User: The target is a putative pre-16S rRNA nuclease from Acidobacteriota.

Target sequence: MNEVPETSVYRRGNQPQTPPTGKRLLAFDLGTKRVGVAVSDELWITVRALPYLRRTNWKKLLRDIAELQRTYDAQTIVVGLPLRLDGSEGEAADDARRIARNLSLSLDLPVWMQDERLTSRAAEESLRASGLTNDAIKERVDGAAAALILRDFIDQRARE

Starting binder: MSEEDLSPELRELFRLVQENGPNFSSPDTKIRLVPVPDSDDPSRNYLVIEDTSSEDGELNIYYFSPRGFERLRRLYDRVAAQ

All structures here are computed, so every effect on binding is a prediction rather than a measurement.

What does P8I/E9N/I61E do to the binder?

Reply: Predicted affinity decreases, and the variant cannot be placed reliably. Binder E9 had a salt bridge to target R24, which asparagine cannot form. I61E also puts a charge near target V47 and L127, which may be costly.

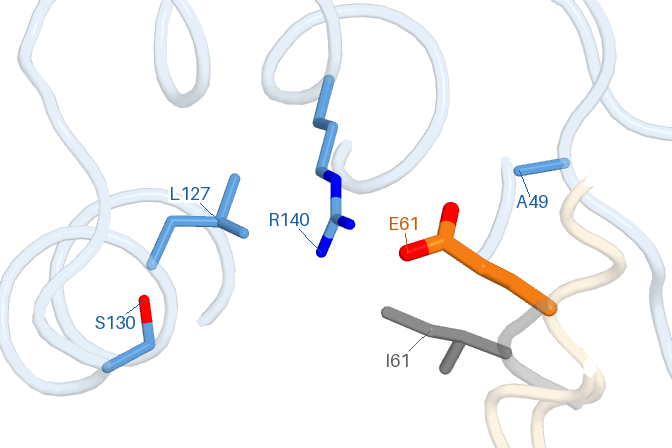
I61E beside target A49, L127, S130 and R140, with the old side chain gray, the new one orange and target residues blue. Each close-up shows one of several predicted models, with close polar atoms joined by dashes; only those that persist from model to model count as bonds in the text.

User: And R44K/E50R/Y63L/R71E?

Reply: The modelled interaction gets much weaker, with no dependable binding geometry. Binder Y63 lay against target V47, A144, A147 and L148, a nonpolar patch that leucine may fill poorly. The other replaced residues all made hydrogen bonds, so the blame cannot be assigned.

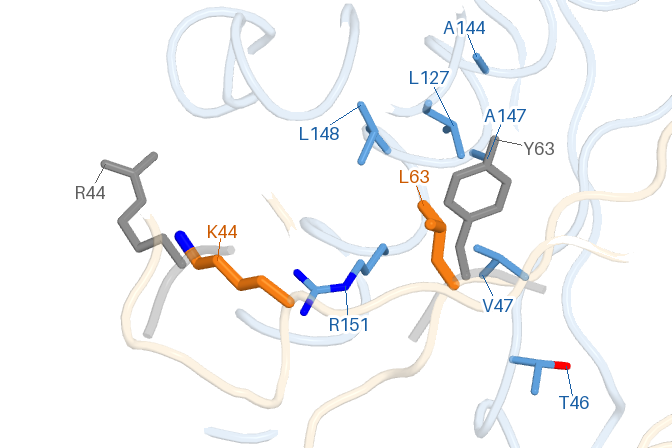
Y63L and R44K near target V47, L148 and R151.

User: What about V34A/V36Q/P37K/F64L?

Reply: Predicted affinity is essentially unchanged. Binder A34 loses touch with target S126, and K37 sits near the like-charged target R121. L64 keeps phenylalanine's contacts with target I45 and T46, suggesting that a ring is unnecessary there.

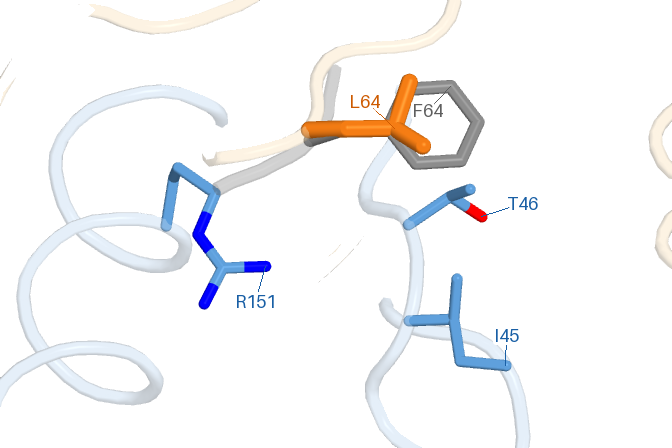
F64L beside target I45 and T46.

User: How does D5N/L10V/R32E/I61A fare?

Reply: It is predicted to impair binding, and its placement is uncertain. Glutamate may not reproduce binder R32's hydrogen bonds to target S126 and S130. Shortening binder L10, which touched target D41 and L43, could also matter, as could trimming I61.

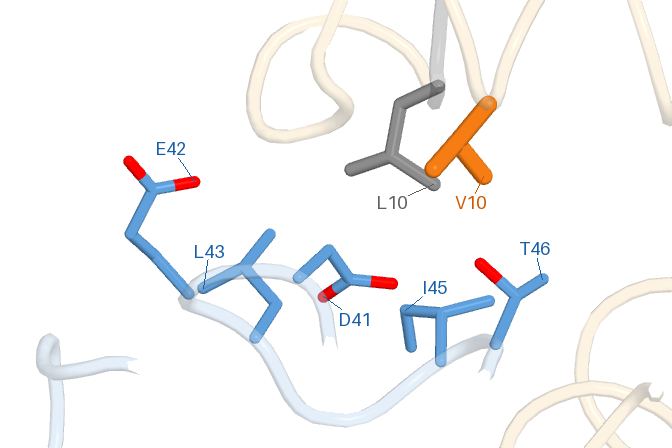
L10V near target D41, L43 and I45.

User: And E12R/S39D/Y46Q?

Reply: The modelled interaction gets stronger, making this the incumbent. Binder Y46 touched target L148, R151 and D152, whereas Q46 hydrogen-bonds to R151. On the binder's third strand, I61 gains backbone pairing with target A49, although some contacts near the binder's N-terminus disappear. Neither R12 nor D39 contacts the target steadily, so Q46 is the likeliest contributor, but it is not isolated.

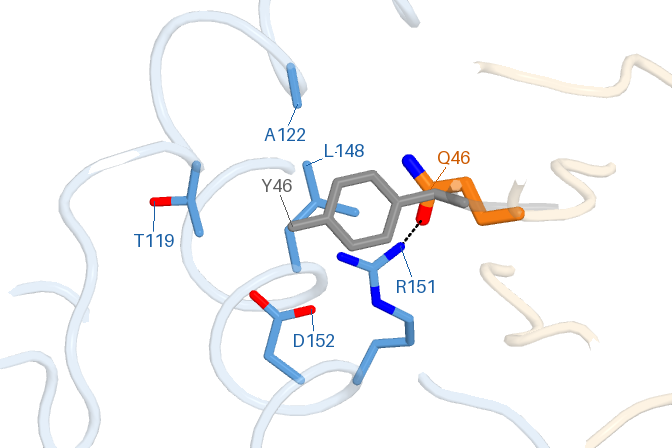
Y46Q near target L148, R151 and D152.

User: What happens with L13E/N60D/Y63F/R71M?

Reply: Predicted affinity decreases sharply, and the binder shifts. Its D60 gains a salt bridge to target R48, but F63 loses hydrogen bonds to target T46 and S126, and M71 loses the one to target L43's backbone. A new salt bridge evidently guarantees little.

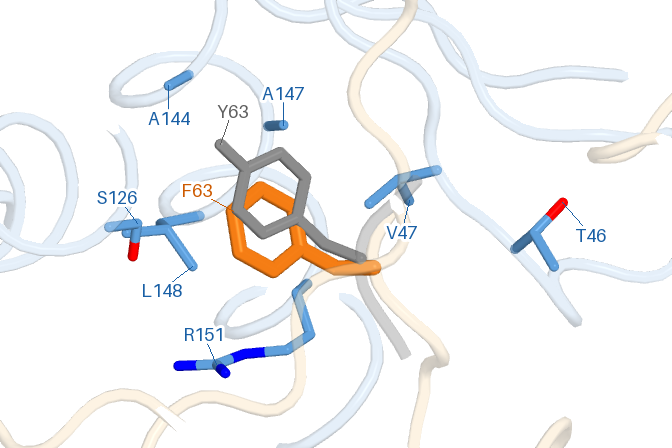
Y63F among target V47, S126, A147 and L148.

User: And M1F/Y63L/F64Y/L72F?

Reply: This is predicted to impair binding severely, leaving no trustworthy arrangement. The binder again loses its ring at 63. Its residues 64 and 72 both rested against target I45, where larger replacements may cause crowding.

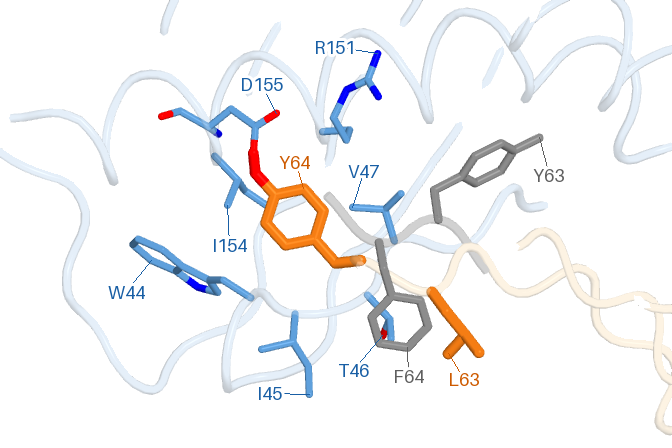
Y63L and F64Y near target I45, T46 and V47.

User: What about V34R/E50F/Y63F/F64L?

Reply: Predicted affinity increases, and this variant becomes the incumbent. The binder repositions, with R34 hydrogen-bonding to target S126 and S130 as binder R32 loses contacts there. On the second strand, F50 trades glutamate's contact with target S130 for target L127 and I137, nonpolar partners suited to a ring. Binder F63 adds target A123, while L64 retains target I45. Y63F also appeared in a much poorer variant, so its companions probably matter.

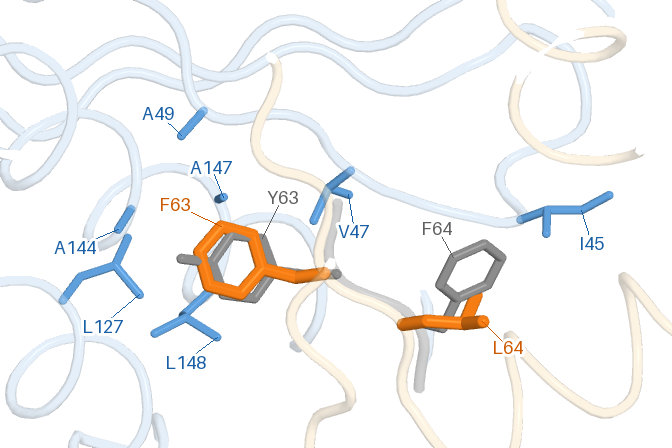
Y63F and F64L near target I45, V47, L127 and L148.

User: How about L59M/Y62F/L64Q/R67K?

Reply: The modelled interaction gets far weaker, and no clear docking emerges. Binder L59 nestled against target A136 and I137, and L64 against target I45. Making 64 polar is a plausible cost, though the three conservative replacements also alter interface residues.

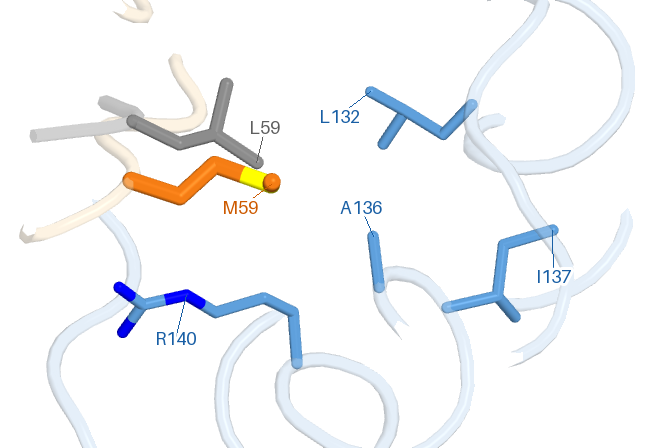
L59M beside target A136, I137 and R140.

User: And Q46E/F50L/E58Q/Y62T?

Reply: Predicted affinity decreases greatly, with the binder displaced. Its E46 forms a salt bridge to target R151, but Q58 loses one to target R140. Binder L50 leaves target L127 and I137 for L132, and T62 leaves target R48 for T46. The smaller side chains may cover these surfaces less well.

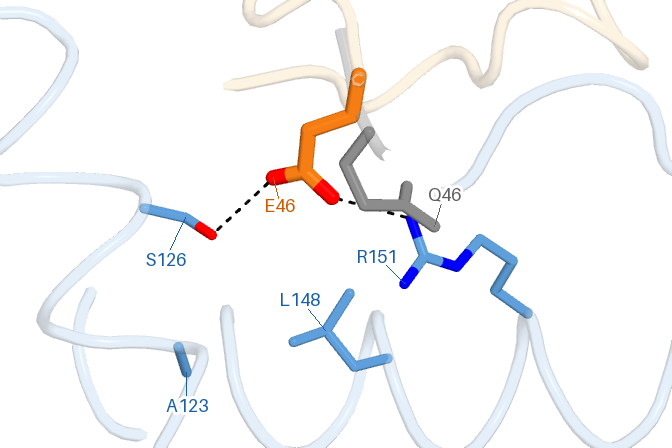
Q46E near target A123, L148 and R151.

User: What does S7D/E9D/V36I/R44N do?

Reply: Predicted affinity stays about level, so the incumbent remains. Binder D7 gains a salt bridge to target R24 but lies near the acidic target D41 and E42. Binder D9 keeps its bridges to target R24 and R48, and I36 still meets target A122 and A123. Binder N44 lets go of target L118, and R34 loses its hydrogen bonds. Gains and losses may cancel.

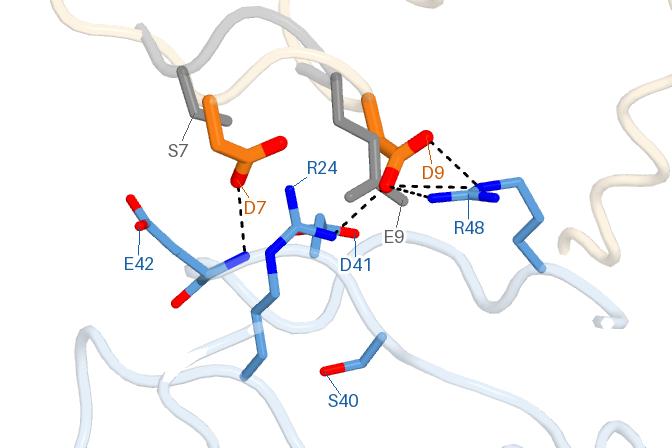
S7D and E9D near target R24, D41, E42 and R48.

User: And E9R/Q46K/L59K/S65T?

Reply: The modelled interaction weakens drastically, with no credible placement. Binder E9 paired with target R24 and R48, which would probably repel arginine. The new lysines likewise land near target R151 and R140, and threonine may disturb binder S65's hydrogen bonds to target R151 and D155.

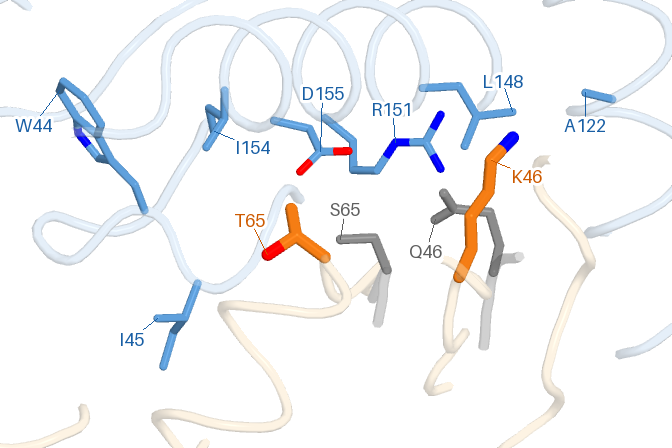
S65T and Q46K near target L148, R151 and D155.

User: What about E9D/R34Y/R71S/L72K?

Reply: Binding is predicted to be heavily impaired, and the geometry is unresolved. E9D was tolerated in another combination, so suspicion falls on the rest. These remove the binder arginines that hydrogen-bonded to target S126, S130 and L43, and put a charge beside target I45.

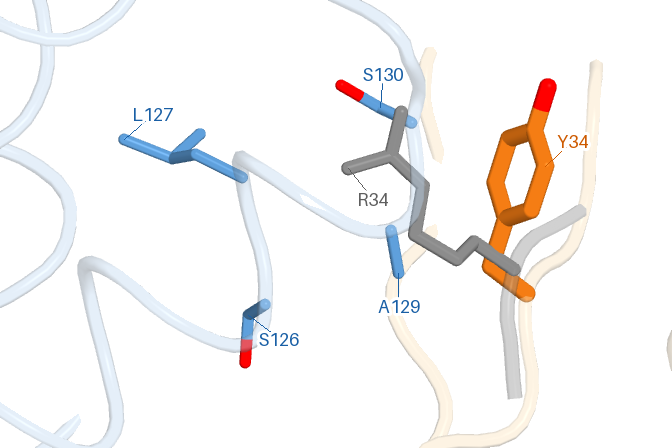
R34Y beside target S126, A129 and S130.

User: And S25E/F50E/F63Y?

Reply: Predicted affinity decreases. Binder E50 and Y63 hydrogen-bond to target S130 and S126 respectively, but position 50 gives up target L127 and I137, and binder V36 loses target A122 and A123. Since binder residue 25 makes no lasting contact, the two phenylalanines probably help as a pair, though their shares are unknown.

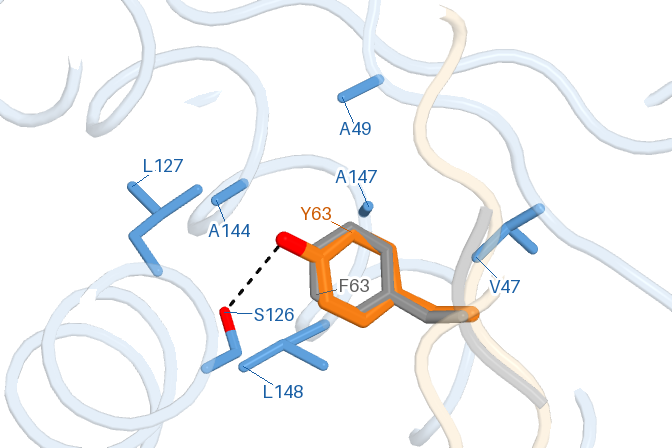
F63Y among target V47, S126, L127 and L148.

User: How does L13S/E58N/Y62F/R71Q fare?

Reply: The modelled interaction gets much weaker, and the binder moves. Its F62 still reaches target R48, but S13 loses target T46, N58 loses the salt bridge to target R140, and Q71 loses the hydrogen bond to target L43. Shorter side chains may simply fail to reach these partners.

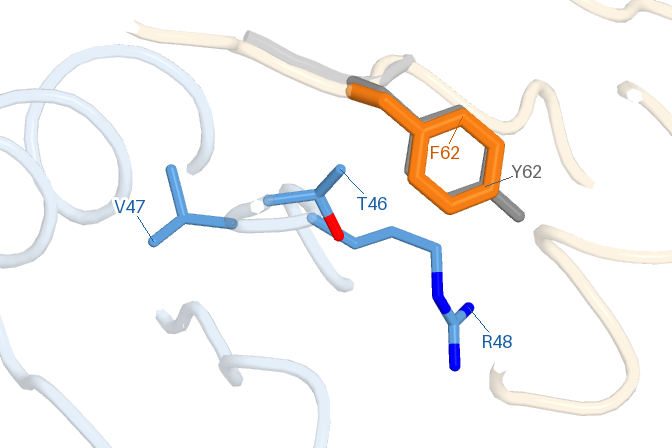
Y62F beside target T46, V47 and R48.

User: And L16A/F24G/F69L/V79I?

Reply: This is predicted to improve binding and becomes the incumbent. None of these binder positions contacts the target steadily, before or after, and binder D38 loses a hydrogen bond to target S120. The contacts do not explain the gain; an effect on the binder's own fold is possible.

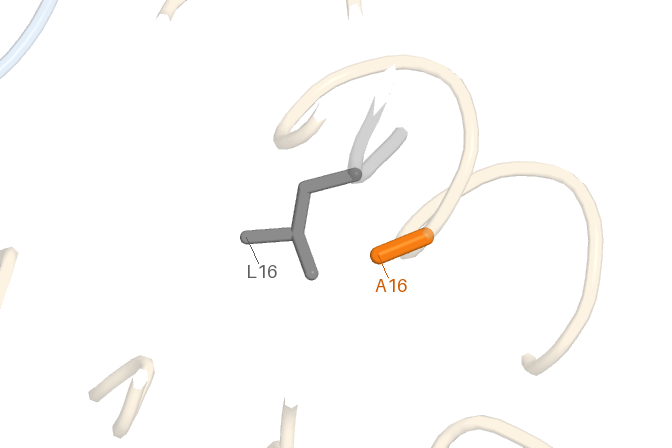
L16A, with no target residue close enough to be drawn.

User: Which design is best overall?

Reply: That last variant, which combines E12R/S39D/Y46Q, V34R/E50F/Y63F/F64L and L16A/F24G/F69L/V79I. Its predicted binding is far stronger than the starting binder's, and its interface is modelled with confidence.

Final binder: MSEEDLSPELRRLFRAVQENGPNGSSPDTKIRLRPVPDDDDPSRNQLVIFDTSSEDGELNIYFLSPRGLERLRRLYDRIAAQ

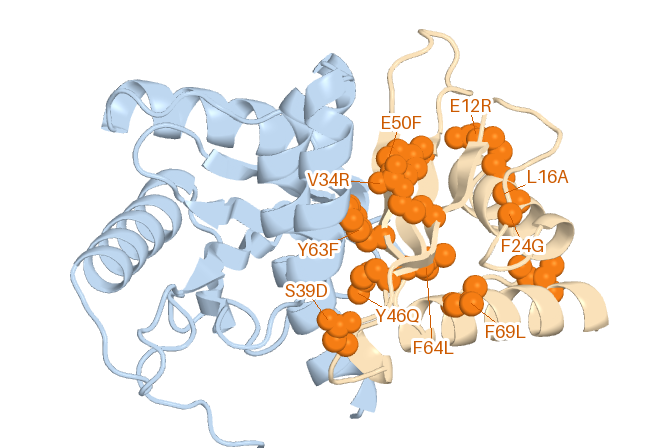
The final complex, with the target pale blue, the binder pale orange and side chains that differ from the start as orange spheres.

User: What does this target want from a binder?

Reply: The predictions favor a binder strand that pairs with the target's, through binder I61 and F63 against target A49 and V47. Around it they favor nonpolar binder side chains: F63 toward target A144, A147 and L148, F50 and I61 toward target L127 and I137, L59 toward target A136 and I137, and L64 and L72 toward target I45.

Polar groups complete the interface. The predictions favor acidic binder residues at 9 and 58, facing target R48 and R140. They also favor Q46 near target L148, Y62 against target R48, S65 beside target R151 and D155, R34 toward target S126 and S130, and R71 toward the backbone of target L43 and W44.

They argue against positive charges facing the target's arginines, leucine at binder position 63, polar replacements at 64 or 72, and replacing binder I61 or R71. Because replacements always came in groups, each preference is an inference.